The target is a bacterial phage tail protein, possibly a single domain of it: MAAPDIVKGAYLDVLLGDGADPEVFTAICGLTARNLTEQVNTNDVFVPDCDDPELVPVRRLVPTGQQWDISGEGLLNLANRATVRAAKGVTKNYRFVIGRPAGSIVGAGYYEGPAMLTNLQIGGTAGNGEFATTNLTIASDGAWTWTDAA

The starting binder is a nanobody, numbered sequentially along its chain: QVQLVETGGGLVQTGGSLRLSCKASGRTDKLSVMGWFRQAPGKERDFVAKIRWRDDSTTYADSVKGRFTISRDNASNMVYLLMNNLKPEDTAVYYCAASILDIKYPILERFYFYWGQGTQVTVSS

Here is the predicted structure of the unmutated complex.
């Protein structure tokens, strides 16, 4: 089996769109952890067998919805604070980029779709030389698509 | 599938000029930005210049502003880097790079998906 083809976390980026045509995206700088979660919500269904209704049913899954969620954690970047705060509660286009170092484009590309910044946290601890932090949650508000670089 | 091929590198004296060329071929309809990076021996690859495909707006690294000019030919999918007043510290392998991302500040290499093989530029004292 070939070695796994893996990339550093530094090649994951969260971008916020400005609504122009064509749209221009700006990276949300300062994030040190960036996560995308794709999720299919389901219901469990246990259907009795028509031929032998006393058989114990096994679980079947029925998809009920899809969502894409981005969570970001990092240092507070005052240069972009106003822009990020203005996006709170407003549906905007976001991208989650999977980049690659030079020499390969396999698997590189980005997810894109409408989403809303629903949670923005600013924190810090006094007296220890620590920098202020930020956390954000971006929830999809519509369908997201993948654009492949390859 | 985008392929980038650089040409025009070579040896030049301090104060001289070179013009690098980069030809993009393949599925170039999705490209949003092209640019140049360089890597000096023992150093990380650094941004040099980029040109935005839609409006030809340009961005330059501070170390090359006023000396280097990036341009392109829309008809041929060529991007050029005119390097004037070259200094020994400009010695590096120069890489053409391209991206499908239309990003406001695309100066980091991780935003560029397609890369050429590189061309050596050597500036002698």
């Amino acid at each position: 089996m070939a070695a796994p083809d893996i990339v550093k976390g530094a090649y994951l980026d969260v971008l916020l769109g400005d609504g122009a045509d064509p749209e221009v995206f700006t990276a949300i700088c300062g994030l040190t952890a960036r996560n995308l979660t794709e999720q299919v919500n389901t219901n469990d269904v246990f259907v009795p067998d028509c031929d032998d209704p006393e058989l114990v049913p096994v679980r079947r899954l029925v998809p009920t919805g899809q969502q894409w969620d981005i969570s970001g954690e990092g240092l507070l970047n005052l240069a972009n604070r106003a822009t990020v705060r203005a996006a709170k509660g407003v549906t905007k286009n976001y991208r989650f980029v999977i980049g690659r170092p030079a020499g390969s484009i396999v698997g590189a590309g980005y997810y894109e779709g409408p989403a809303m910044l629903t949670n923005l946290q600013i924190g810090g601890t006094a007296g220890n030389g620590e920098f202020a932090t930020t956390n954000l949650t971006i929830a999809s508000d519509g369908a997201w698509t993948w654009t492949d670089a390859a | 599938q985008v392929q980038l091929v650089e040409t025009g590198g070579g040896l030049v004296q301090t104060g001289g000029s070179l013009r690098l060329s980069c030809k993009a071929s393949g599925r170039t309809d999705k490209l949003s930005v092209m640019g140049w990076f360089r890597q000096a021996p023992g150093k990380e690859r650094d941004f040099v210049a980029k040109i935005r495909w839609r409006d030809d707006s340009t961005t330059y690294a501070d170390s090359v502003k006023g000396r280097f000019t990036i341009s392109r030919d829309n008809a041929s999918n060529m991007v050029y880097l005119l390097m004037n007043n070259l200094k020994p510290e400009d010695t590096a392998v120069y890489y053409c790079a391209a991206s499908i991302l239309d990003i406001k500040y695309p100066i980091l290499e991780r935003f560029y998906f397609y890369w050429g093989q590189g061309t050596q530029v050597t500036v002698s004292s």

All structures and binding effects described here are computed predictions, and none has been measured.

The first variant carries L101Q in CDR3, and the modelled interface improves. Leucine packs on target V97 and Y110, whereas glutamine lies against target L15 in a shifted pose. Binder K30 gains a backbone hydrogen bond to target R95 and a salt bridge with target E112, while binder I103 and K104 lose their contacts with target L15 and F25. The benefit may come from this rearrangement more than from glutamine itself. The variant becomes the reference.

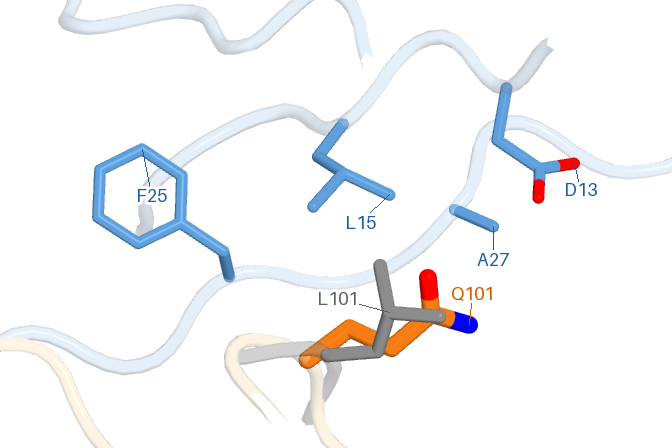
L101Q near target D13, L15, F25 and A27, with the old binder laid onto the new pose, the old side chain gray, the new one orange and target residues blue. In every panel, a dashed line is a polar contact in that particular model; the text goes by what most predictions agree on, which may be fewer bonds.

With R52N in CDR2, the modelled interface is essentially unchanged. Arginine only grazes target V24 and asparagine makes no steady contact, so little seems at stake locally. Binder I100 gains packing on target R95, but binder R110 loses its salt bridge with target D13. The mutation is not kept.

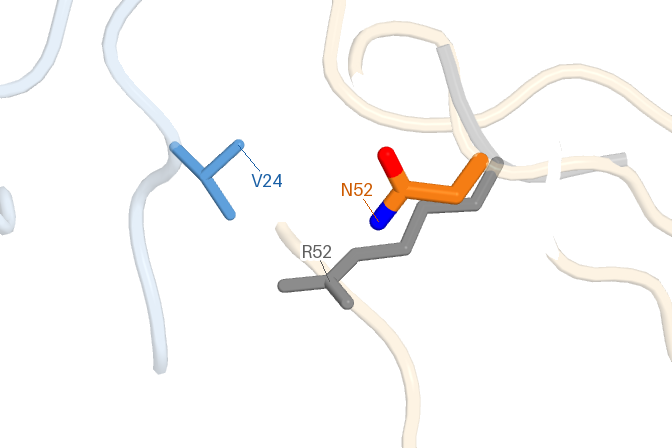
R52N beside target V24.

Y114K in CDR3 makes the modelled interface deteriorate sharply. Tyrosine packs on target A149, and with lysine the binder has no reliable placement. A flexible, charged chain is probably a poor substitute for a ring against this small nonpolar residue, and tyrosine stays.

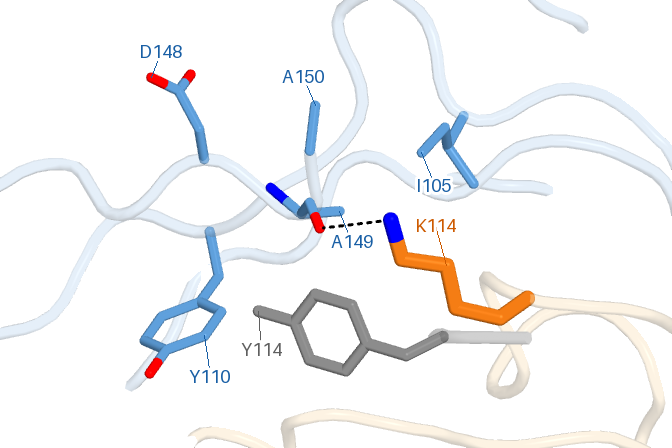
Y114K with target I105, Y110 and D148 to A150.

S32R in CDR1 also brings a severe deterioration. Serine lightly brushes target E23, V24 and F25, while the arginine variant cannot be positioned with confidence. The likely problem is lack of room, which suggests that a lightly contacting residue need not mark free space.

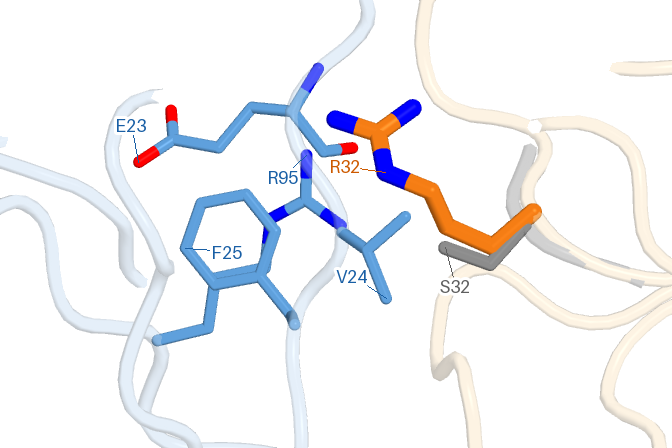
S32R near target E23, V24, F25 and R95, with the variant laid onto the earlier pose.

When CDR3 takes I100S, the modelled interface deteriorates badly. Isoleucine packs on target Y110 and forms a backbone hydrogen bond to target R95, but serine yields no dependable pose. Serine could make the same backbone bond, so the missing hydrophobic side chain is the more plausible cause.

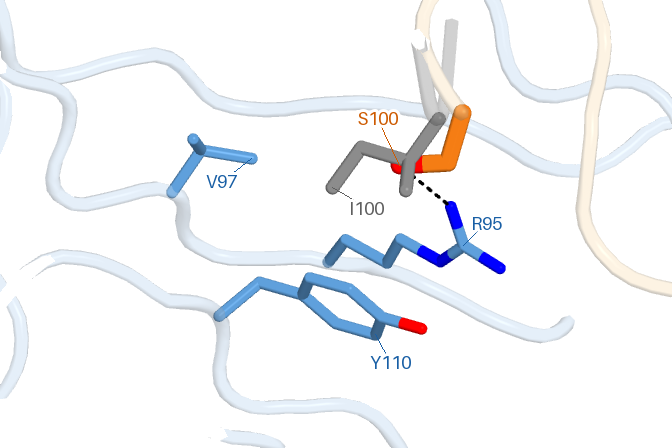
I100S with target R95, V97 and Y110.

Q101F leads to a large deterioration as well. Glutamine rests on target L15, and the phenylalanine variant finds no convincing placement. Since both leucine and glutamine are accommodated here, the rigid ring may be too bulky, even beside a nonpolar neighbour. The reference still carries only L101Q.

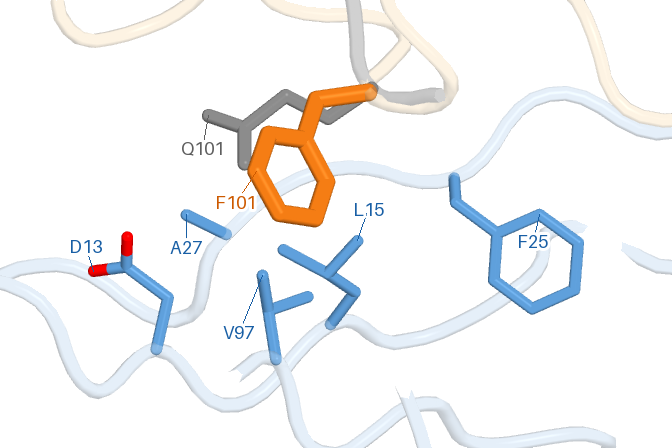
Q101F near target L15, F25 and V97, with the variant laid onto the earlier pose.

With F113W in CDR3, the modelled interface improves. Phenylalanine packs on target V97, A108, G109, Y110 and A149; tryptophan keeps most of this patch and reaches I105, though A108 drops out. The larger ring appears to cover this mostly nonpolar surface better. Elsewhere, binder S32 now packs on target V24 and hydrogen bonds to the backbone of target F25, and binder R110 replaces binder W115 against target A102. F113W joins the reference.

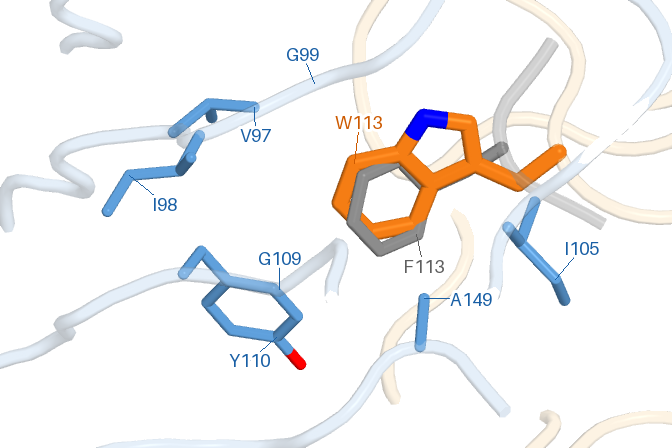
F113W among target V97, I105, G109, Y110 and A149.

The next variant combines K30R in CDR1 with W53R and R54L in CDR2, and the modelled interface deteriorates. The pose shifts, with arginine 30 hydrogen bonding to the backbone of target D148 to A150 in place of lysine's contacts with target R95 and E112. Position 53 loses its packing on target P22. Leucine 54 retains P22 but gives up arginine's salt bridge with target D18 and its packing on A20 and V24. Binder S32 also loses its hold, and new contacts from binder Q101 and I103 apparently do not compensate. No single mutation can be blamed, and none is kept.

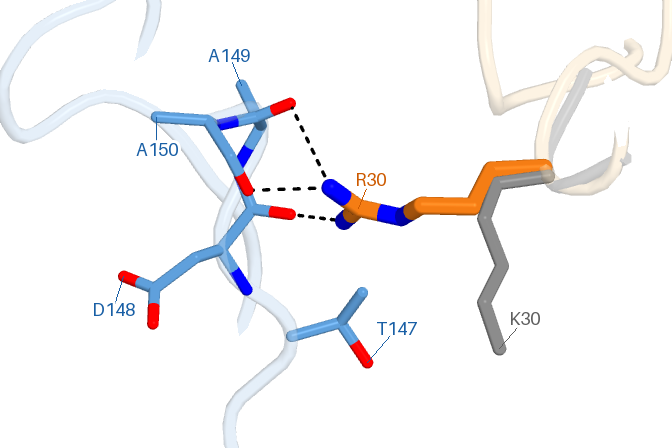
K30R near target T147 to A150, with the old binder laid onto the new pose.

W53R alone leaves the modelled interface about where it was. Arginine packs on target P22 as tryptophan does, presumably through the nonpolar part of its chain. This points to K30R, R54L or the combination as the cause of the previous deterioration. The reference keeps tryptophan.

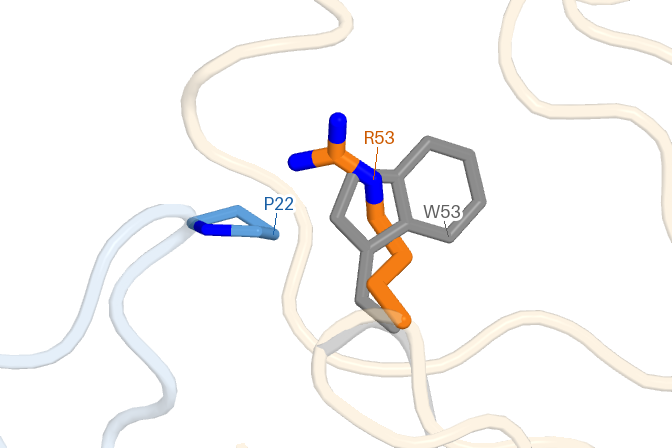
W53R beside target P22.

Together, W53V in CDR2 and Q101M and R110L in CDR3 make the modelled interface deteriorate greatly, leaving no trustworthy pose. In the reference, positions 53 and 101 pack on target P22 and L15. Binder R110 packs on target Y11 and A102, hydrogen bonds to the backbone of A10 and forms a salt bridge with D13. Leucine's side chain cannot supply those polar interactions, a plausible cost, but the mutations are not tested separately and all are dropped.

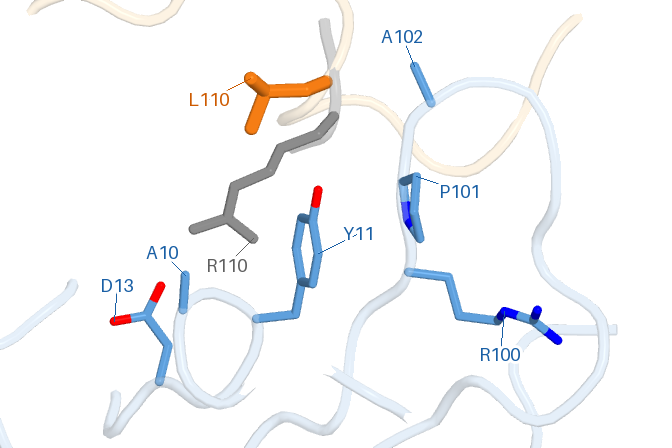
R110L with target A10, Y11, D13 and A102.

After I100L, the modelled interface deteriorates steeply. Isoleucine's packing on target Y110 and backbone bond to target R95 give way to an uncertain placement. Leucine has the same size and similar hydrophobicity, so taken with the serine variant, this suggests that isoleucine's shape, branched next to the backbone, matters. Isoleucine stays.

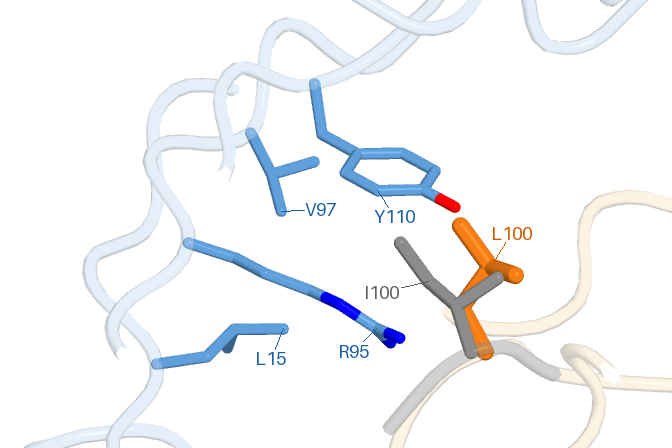
I100L with target L15, R95, V97 and Y110.

R52N returns, now on the reference containing F113W, and the modelled interface improves. Both arginine and asparagine pack on target V24, and the only other difference is that binder D102 stops doing so. These contacts do not explain the gain, but the result suggests that a mutation's effect can depend on its background. R52N enters the reference.

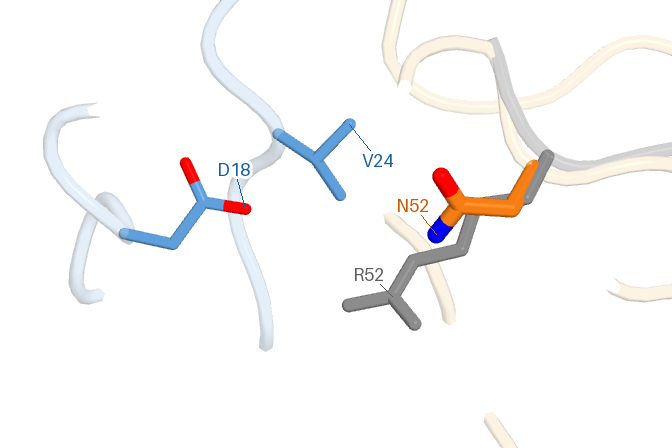
R52N near target D18 and V24.

A variant with K30E and S32Y in CDR1 and D102V in CDR3 shows a drastic deterioration and no reliable pose. In the reference, binder K30 pairs with target E112, while binder S32 and D102 both hydrogen bond to the backbone of target F25. Glutamate could repel E112, tyrosine could crowd position 32 as arginine seems to, and valine could disturb the backbone pairing. These effects cannot be separated, and the reference stands.

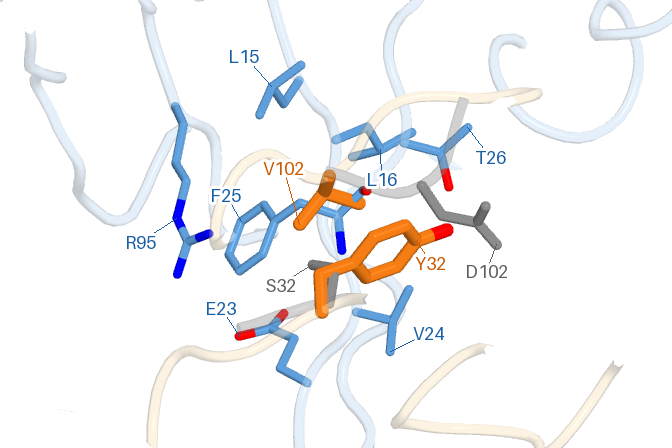
D102V and S32Y near target E23 to T26, with the variant laid onto the earlier pose.

N52Y in CDR2 causes the modelled interface to deteriorate heavily. Asparagine packs on target V24, whereas tyrosine leaves the binder's position unresolved. The site accepts compact asparagine and flexible arginine, so a stiff aromatic ring may not fit. Asparagine is retained.

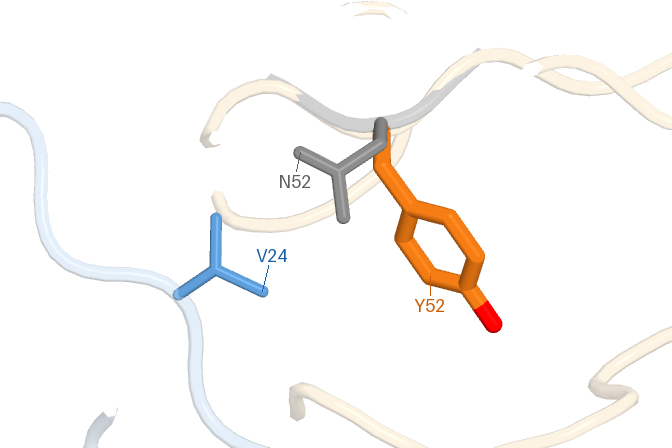
N52Y beside target V24, with the variant laid onto the earlier pose.

With K30S in CDR1 and W53R and D56G in CDR2, the modelled interface improves. Serine 30 keeps the backbone hydrogen bond to target R95, losing lysine's salt bridge with target E112 but also removing a positive charge from beside R95. Arginine 53 still packs on target P22, position 56 has no steady contact before or after, and binder R110 gains packing on target P101. Relief of charge repulsion or a more flexible CDR2 could contribute, though no mutation can be credited alone. All three pass into the reference.

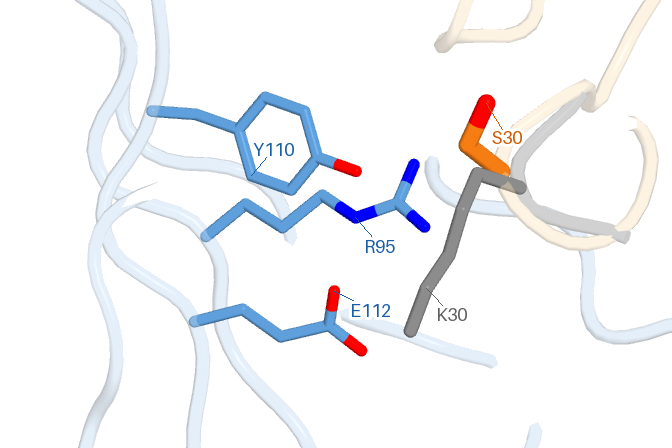
K30S with target R95, Y110 and E112.

D29S in CDR1 makes no appreciable difference to the modelled interface. Aspartate and serine each only skim target R95, so the negative charge seems to add little. Binder R27 gains packing on target T147, while binder Q1 loses a hydrogen bond to the backbone of target D148. The mutation is not carried forward.

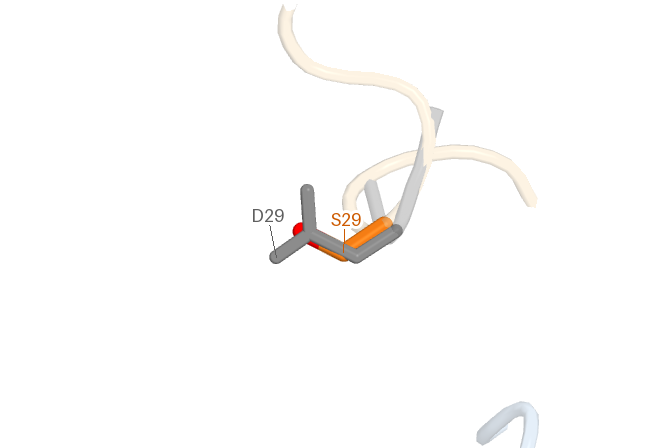
D29S, with no target residue close enough to be drawn.

The best design carries K30S, R52N, W53R, D56G, L101Q and F113W. Its modelled interface is greatly improved over the start, although the prediction is only moderately confident.

Its sequence is: QVQLVETGGGLVQTGGSLRLSCKASGRTDSLSVMGWFRQAPGKERDFVAKINRRDGSTTYADSVKGRFTISRDNASNMVYLLMNNLKPEDTAVYYCAASIQDIKYPILERFYWYWGQGTQVTVSS

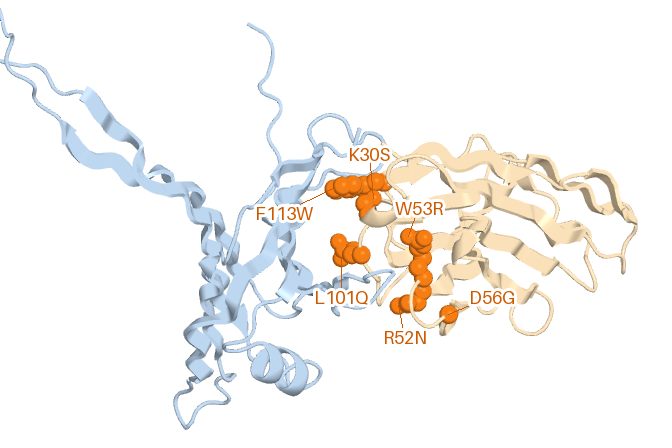
The final complex, with the target pale blue, the binder pale orange and side chains that differ from the start as orange spheres.

Against this target, the predictions favor a CDR3 that covers the largely nonpolar surface formed by target L15, V97, I105, Y110 and A149. That means isoleucine at binder position 100, tryptophan at 113 and tyrosine at 114, with glutamine at 101 against L15. They also favor preserving the hydrogen bonds from binder 32 and 102 to the backbone of target F25, and from the binder backbone at 30 and 100 to target R95. A small serine suits position 32 and is accommodated at 30.

In CDR2, the favored arrangement has asparagine at 52 against target V24, and either tryptophan or arginine at 53 against target P22. Arginine at 54, paired with target D18, and arginine at 110, against target Y11, P101 and A102, are reasonable to keep, though neither is tested alone. The predictions disfavor bulky aromatic rings at 52 and 101, a large side chain at 32, lysine at 114, and either shrinking or reshaping the isoleucine at 100.